Q: The target is an acyl-carrier protein from Bacillaceae.

Target sequence: MAVVIKEAIFTIFAEVLELEENEITFDFSKEEHSEWDSVNSLRLFTNIEEELDVRLDMNAFMNAATIREVVALVEAQQA

Starting nanobody, numbered sequentially along the chain: EVQLVESGGGLVQAGGSLRLSCVASGITIDDHVLAWYRQPPGNERDWVATIYGDSPYYADSVKGRFTVSRDNAKNTLYLQMNSLEPEDTATYYCWDVEVNIWGQGTLVTVSS

Predicted structure:
């Protein structure tokens, strides 16, 4: 399967946050979605690192406010 | 059986110190993302600190007062709490994020 980083991250967010995939967009934000809390942030972090085989900066990840920012962080690690 | 067991909680006066321990059994914690959370009476569970590798991270409310560390040889996570305030009163939980296992909690009460 061709893995587009965006699609993989959307799937991980839907699974960890227990949401439908149609609720996940680039503009999905921490401020507007209480499901993206501190517990789920750590679960997202570990799942993304494991599934995409990347290492992320914890401070940068925890400061990301939208999925667009998370995708950008992952793309920067796959250069 | 995989368990995390917290200890070291108790009653302490404001300005005092406590050291919490979280001993893991059934797993090794060497490379795991580990965290401390706390639940004040009647409130939700709040993040306190995370350790990833050798790098600690803290909530703003505890920076400079609390120190998270791990001792891999003892399979133990620690939280050193200094300059305690009444607002630090809570049940403290350790969490191994990698295996999604929580401890039972240890109560810390800070009196004024």

A: Every structure and every effect on binding here is a computed prediction, not a measurement.

Q: What does Tyr57Arg do? In the binder's CDR2, Tyr57 rests against target Met58 and Asn59.

A: Computed binding drops sharply. The mutant has no reliable predicted placement, so lost ring packing is only a possible cause.

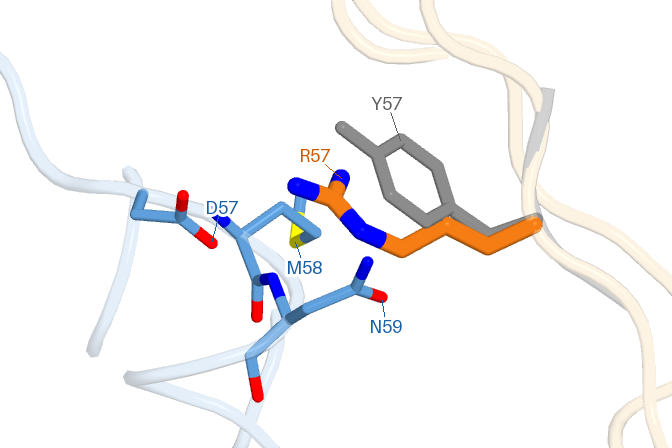
Tyr57Arg overlaid on the parent's pose by target Asp57, Met58 and Asn59, with the old side chain gray, the new orange and target residues blue. The close-ups each come from a single predicted structure, whose polar contacts are dashed; a bond that most other predictions lack is treated as absent in the text.

Q: And Tyr52Asp? This CDR2 tyrosine contacts target Phe45, Glu49 and Met58, and hydrogen-bonds to Glu49.

A: It is predicted to destabilize the complex greatly. Asp52 only grazes Phe45 and Met58 and loses the hydrogen bond. A short, negative side chain probably fits poorly near Glu49.

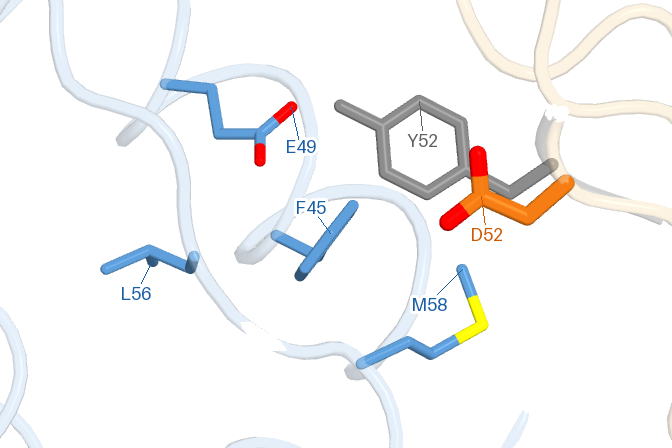
Tyr52Asp with target Phe45, Glu49 and Met58.

Q: What about Val33Phe + Tyr57Trp? Val33, in CDR1, touches target Thr46, while Tyr57 lies on target Met58 and Asn59.

A: Computed binding goes down. Phe33 still touches Thr46, but Trp57 keeps only Met58, and binder Tyr37 loses hydrogen bonds to target Ser38 and Val39. The larger rings may fit less well, though neither can be blamed alone.

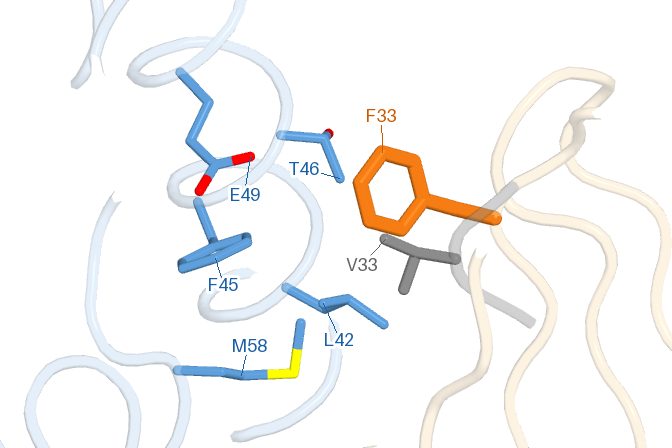
Val33Phe with target Phe45, Thr46 and Glu49.

Q: Suppose those same residues change as Val33Arg + Tyr57Gln?

A: Computed binding goes up, and this mutant becomes the parent. The binder shifts: Arg33 forms a salt bridge with target Glu49 and a hydrogen bond to Thr46, while Gln57 hydrogen-bonds to the target backbone at Leu56 and Met58. Binder Trp47 settles against target Met58 and Met62, although Tyr37 again loses hydrogen bonds. The new polar pairings probably help, but the mutations' shares cannot be separated.

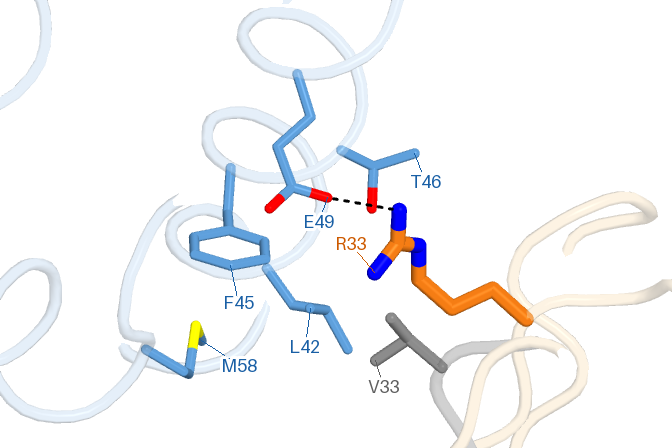
Val33Arg with target Phe45, Thr46 and Glu49.

Q: How does Ala59Tyr + Asn100Ser fare? Ala59 in CDR2 brushes target Asn59, and Asn100 in CDR3 hydrogen-bonds to target Arg43.

A: The pair is predicted to be strongly destabilizing. Both new residues keep those contacts, which leaves the loss unexplained.

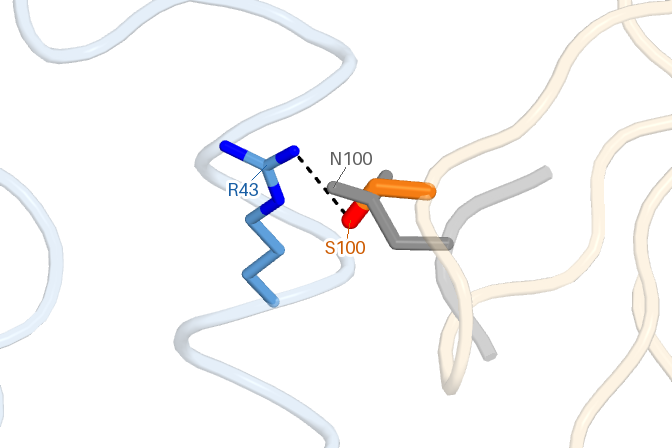
Asn100Ser with target Arg43.

Q: Glu98, in CDR3, sits near another negative charge, target Glu50. What follows from Glu98Asp?

A: Computed binding falls. Asp98 has no consistent target contact, and binder Arg33 loses its hydrogen bond to target Thr46, which may outweigh any relief from repulsion.

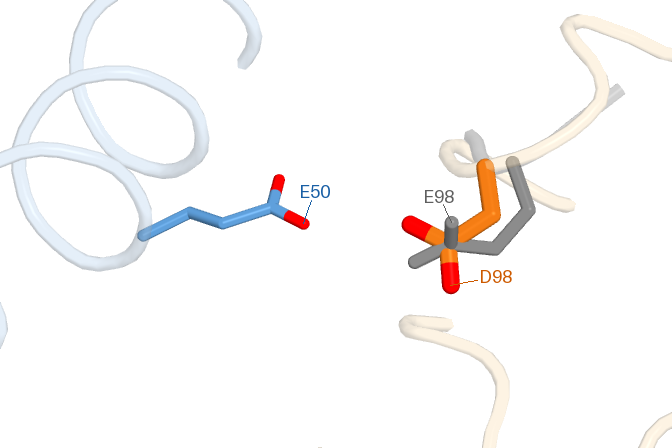
Glu98Asp with target Glu50.

Q: Its neighbor Val97 leans on target Leu42. What about Val97Tyr?

A: There is a large fall in computed binding. Tyr97 meets target Arg43 and Thr46 instead, and binder Arg33 trades its bonds to target Thr46 and Glu49 for a salt bridge with Glu50. The ring may crowd the arginine out of position.

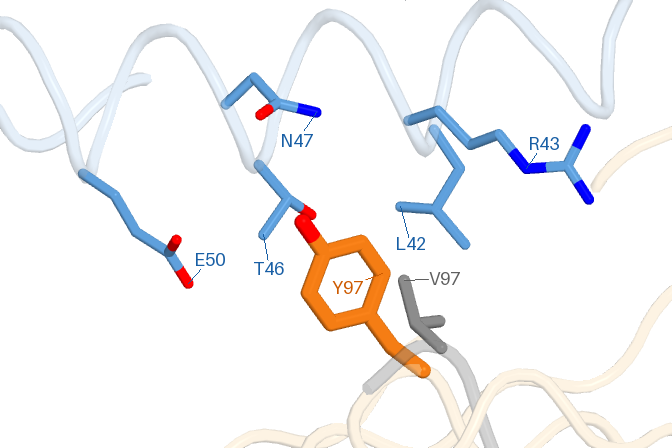
Val97Tyr with target Leu42, Arg43, Thr46 and Glu50.

Q: And Gln57Met + Ala59Leu? Gln57 bonds to the backbone of target Leu56 and Met58 and touches the latter; Ala59 skims target Asn59.

A: Computed binding goes far down, and no dependable arrangement emerges. Methionine cannot reproduce the amide's hydrogen bonds, a plausible cause that this double mutant does not isolate.

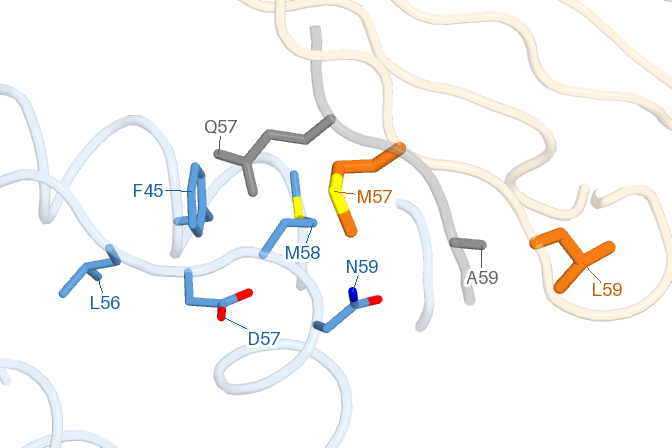
Gln57Met + Ala59Leu with target Leu56, Met58 and Asn59.

Q: What if Val97Gly removes the side chain that meets target Leu42?

A: Severe destabilization is predicted, with the binder's placement uncertain. Glycine gives up nonpolar contact and may loosen CDR3. Taken with the tyrosine mutant, this suggests the site suits a compact hydrophobic residue.

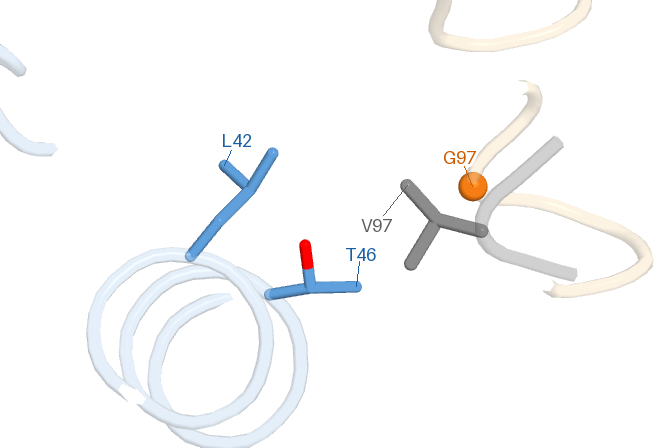
Val97Gly with target Leu42 and Thr46.

Q: Binder Arg33 bonds to target Thr46 and Glu49. What does Arg33Leu do?

A: It sends computed binding steeply down. Leu33 nestles against target Leu42, Phe45, Thr46 and Met58, but the binder moves, and its Trp47 leaves target Met58 and Met62. Nonpolar packing apparently cannot replace the arginine's polar bonds.

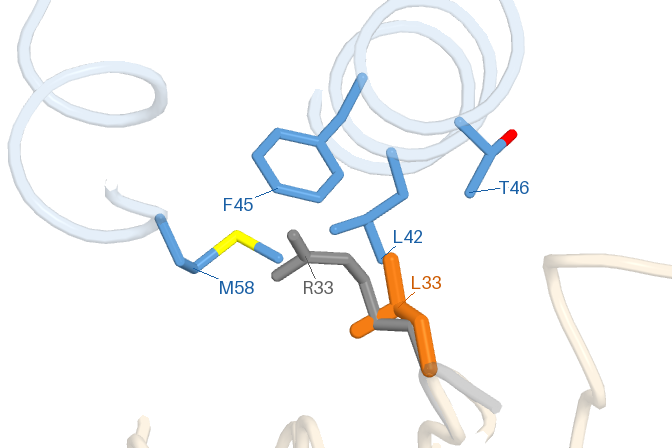
Arg33Leu, with the parent overlaid on the new pose, by target Leu42, Phe45, Thr46 and Met58.

Q: How about Tyr58Ser? This CDR2 residue hydrogen-bonds through its backbone to target Asn59.

A: The mutation is predicted to stabilize the complex and joins the parent. Ser58 keeps the backbone bond, which needs no ring, and binder Val97 gains contact with target Thr46. The local contacts do not explain the improvement.

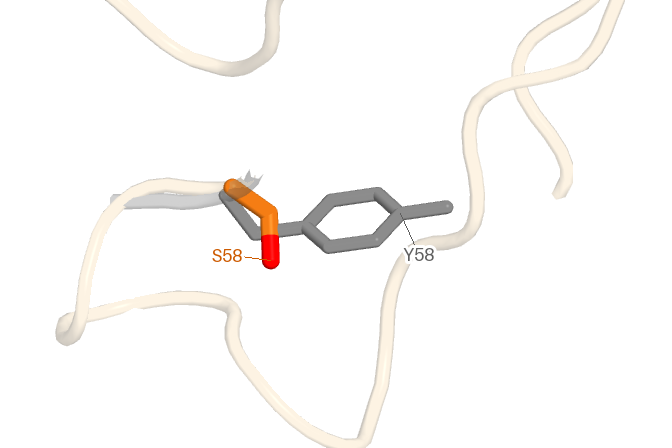
Tyr58Ser, with no target residue near enough to draw.

Q: Binder Arg33 now touches target Phe45 as well as bonding to Thr46 and Glu49. What happens with Arg33Met?

A: Computed binding plunges. Met33 touches the same target residues as leucine did, with no salt bridge, and binder Gln57 loses its bonds to the target backbone. A long, flexible side chain seems insufficient without the charged tip.

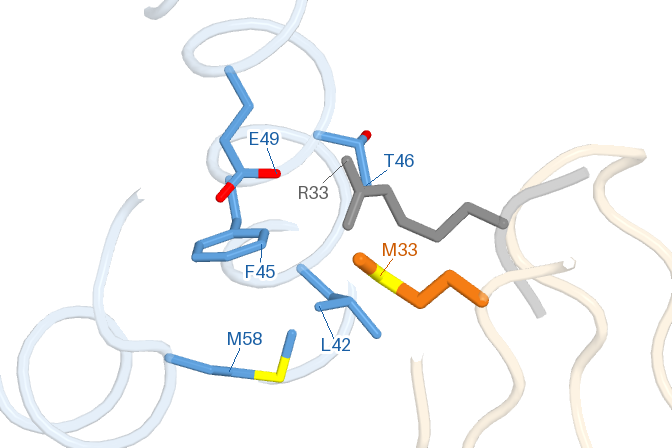
Arg33Met with target Leu42, Phe45, Thr46 and Glu49.

Q: Trp95 in CDR3 covers target Val39, Leu42 and Arg43. And Trp95Ile?

A: The predicted complex is much less stable. Ile95 makes no lasting contact with the target, probably because it cannot reach across this helix surface as the broad indole ring does.

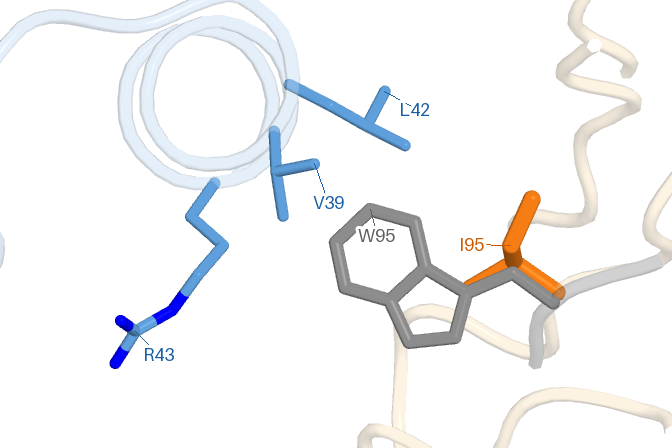
Trp95Ile with target Val39, Leu42 and Arg43.

Q: In the current parent, Tyr52 only grazes target Arg55. What does Tyr52Arg give?

A: Computed binding rises, so the mutation is carried forward. Arg52 forms a salt bridge with target Glu49, which likely outweighs sitting near the positive Arg55. Binder Thr50 also gains contact with target Leu42, while binder Trp47 exchanges target Met62 for Asn59.

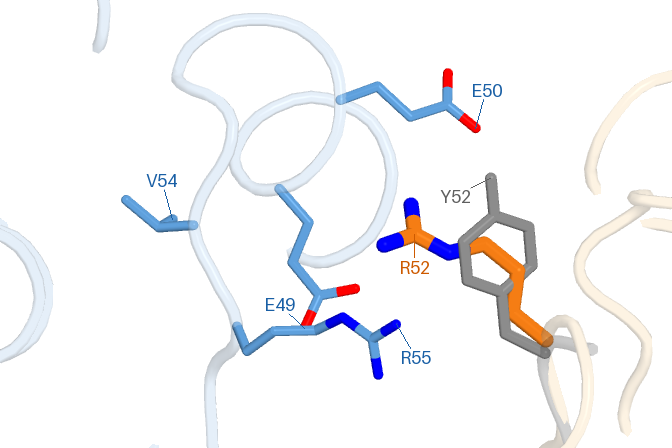
Tyr52Arg with target Glu49, Glu50 and Arg55.

Q: What about Ala59Leu alone, where the alanine lightly touches target Asn59?

A: Computed binding is essentially unchanged, and the parent keeps alanine. Leu59 makes the same glancing contact. That points toward Gln57Met as the trouble in the earlier pair, though the parent has since changed.

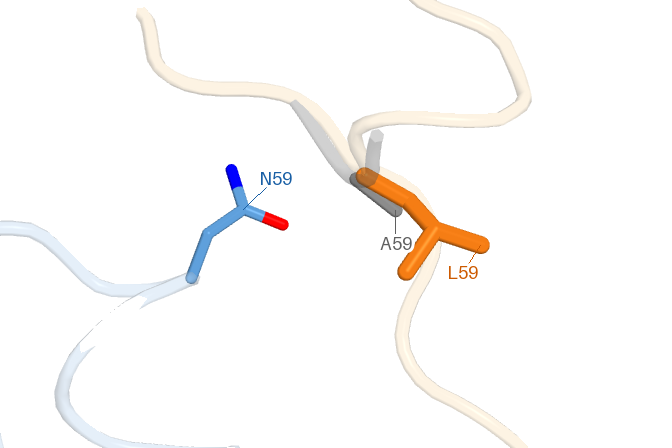
Ala59Leu with target Asn59.

Q: And Arg33Glu + Ser55Asp? Arg33 lies along target Leu42, Phe45 and Thr46 and pairs with Glu49; Ser55 in CDR2 just reaches target Arg55.

A: Together they are predicted to destabilize the complex heavily. Asp55 forms a salt bridge with Arg55, and Glu33 hydrogen-bonds to Thr46 but cannot pair with Glu49. The charge reversal is the likelier cause, given the other Arg33 replacements, but it is not isolated here.

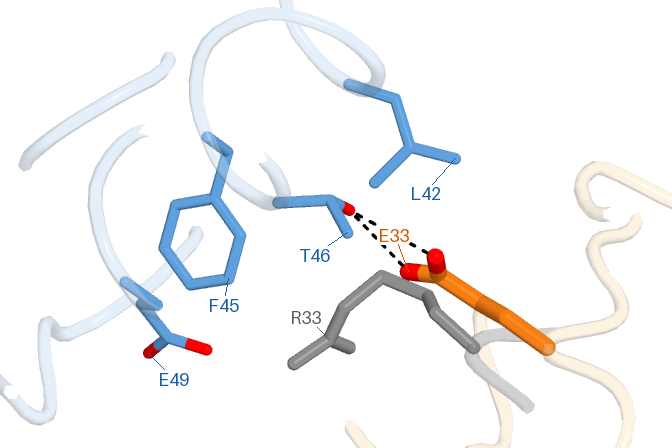
Arg33Glu with target Leu42, Phe45, Thr46 and Glu49.

Q: What does Gln57Asp do to a position that bonds to the target backbone at Leu56 and Met58?

A: Computed binding goes down a long way. Asp57 touches Met58 but makes neither bond. It is shorter and lacks glutamine's hydrogen-bond donor, which probably prevents that pairing.

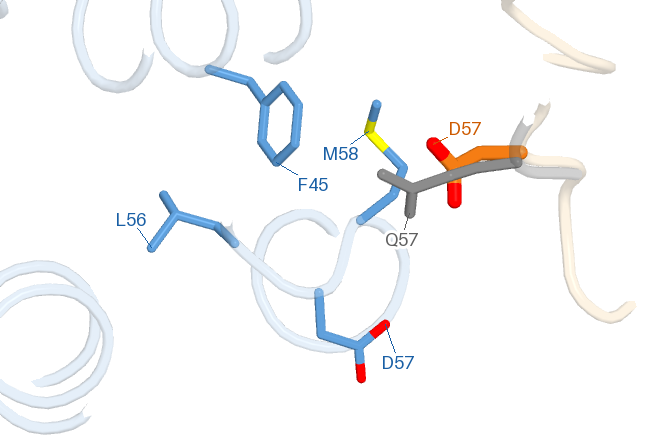
Gln57Asp with target Leu56, Asp57 and Met58.

Q: Which design is best overall?

A: The one carrying Val33Arg + Tyr52Arg + Tyr57Gln + Tyr58Ser. Its computed binding is far above the starting design's, and its interface is predicted with confidence.

Its sequence: EVQLVESGGGLVQAGGSLRLSCVASGITIDDHRLAWYRQPPGNERDWVATIRGDSPQSADSVKGRFTVSRDNAKNTLYLQMNSLEPEDTATYYCWDVEVNIWGQGTLVTVSS

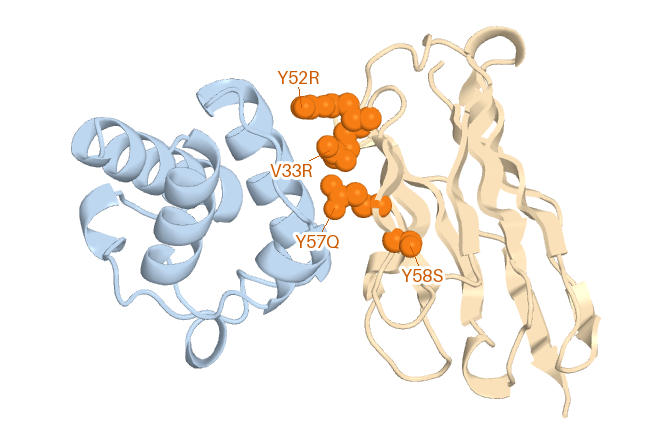
The final complex, with the target pale blue, the binder pale orange and side chains changed from the start as orange spheres.

Q: What does this target want from a binder?

A: The predictions favor arginines at binder positions 33 and 52, both pairing with target Glu49, and a glutamine at 57 to hydrogen-bond to the target backbone. On the target's helical surface from Val39 to Thr46, they favor a broad aromatic residue at binder position 95 and a compact hydrophobic one at 97. Serine is preferred to tyrosine at binder position 58, where the backbone makes the contact. Framework Tyr37, Trp47, Asp60 and Trp102 add predicted contacts, though no mutant tests them.

The predictions argue against nonpolar substitutes for Arg33, aspartate at binder positions 52, 57 or 98, and probably glutamate at 33. They also disfavor shrinking Trp95 and replacing Val97 with anything as bulky as tyrosine or as small as glycine.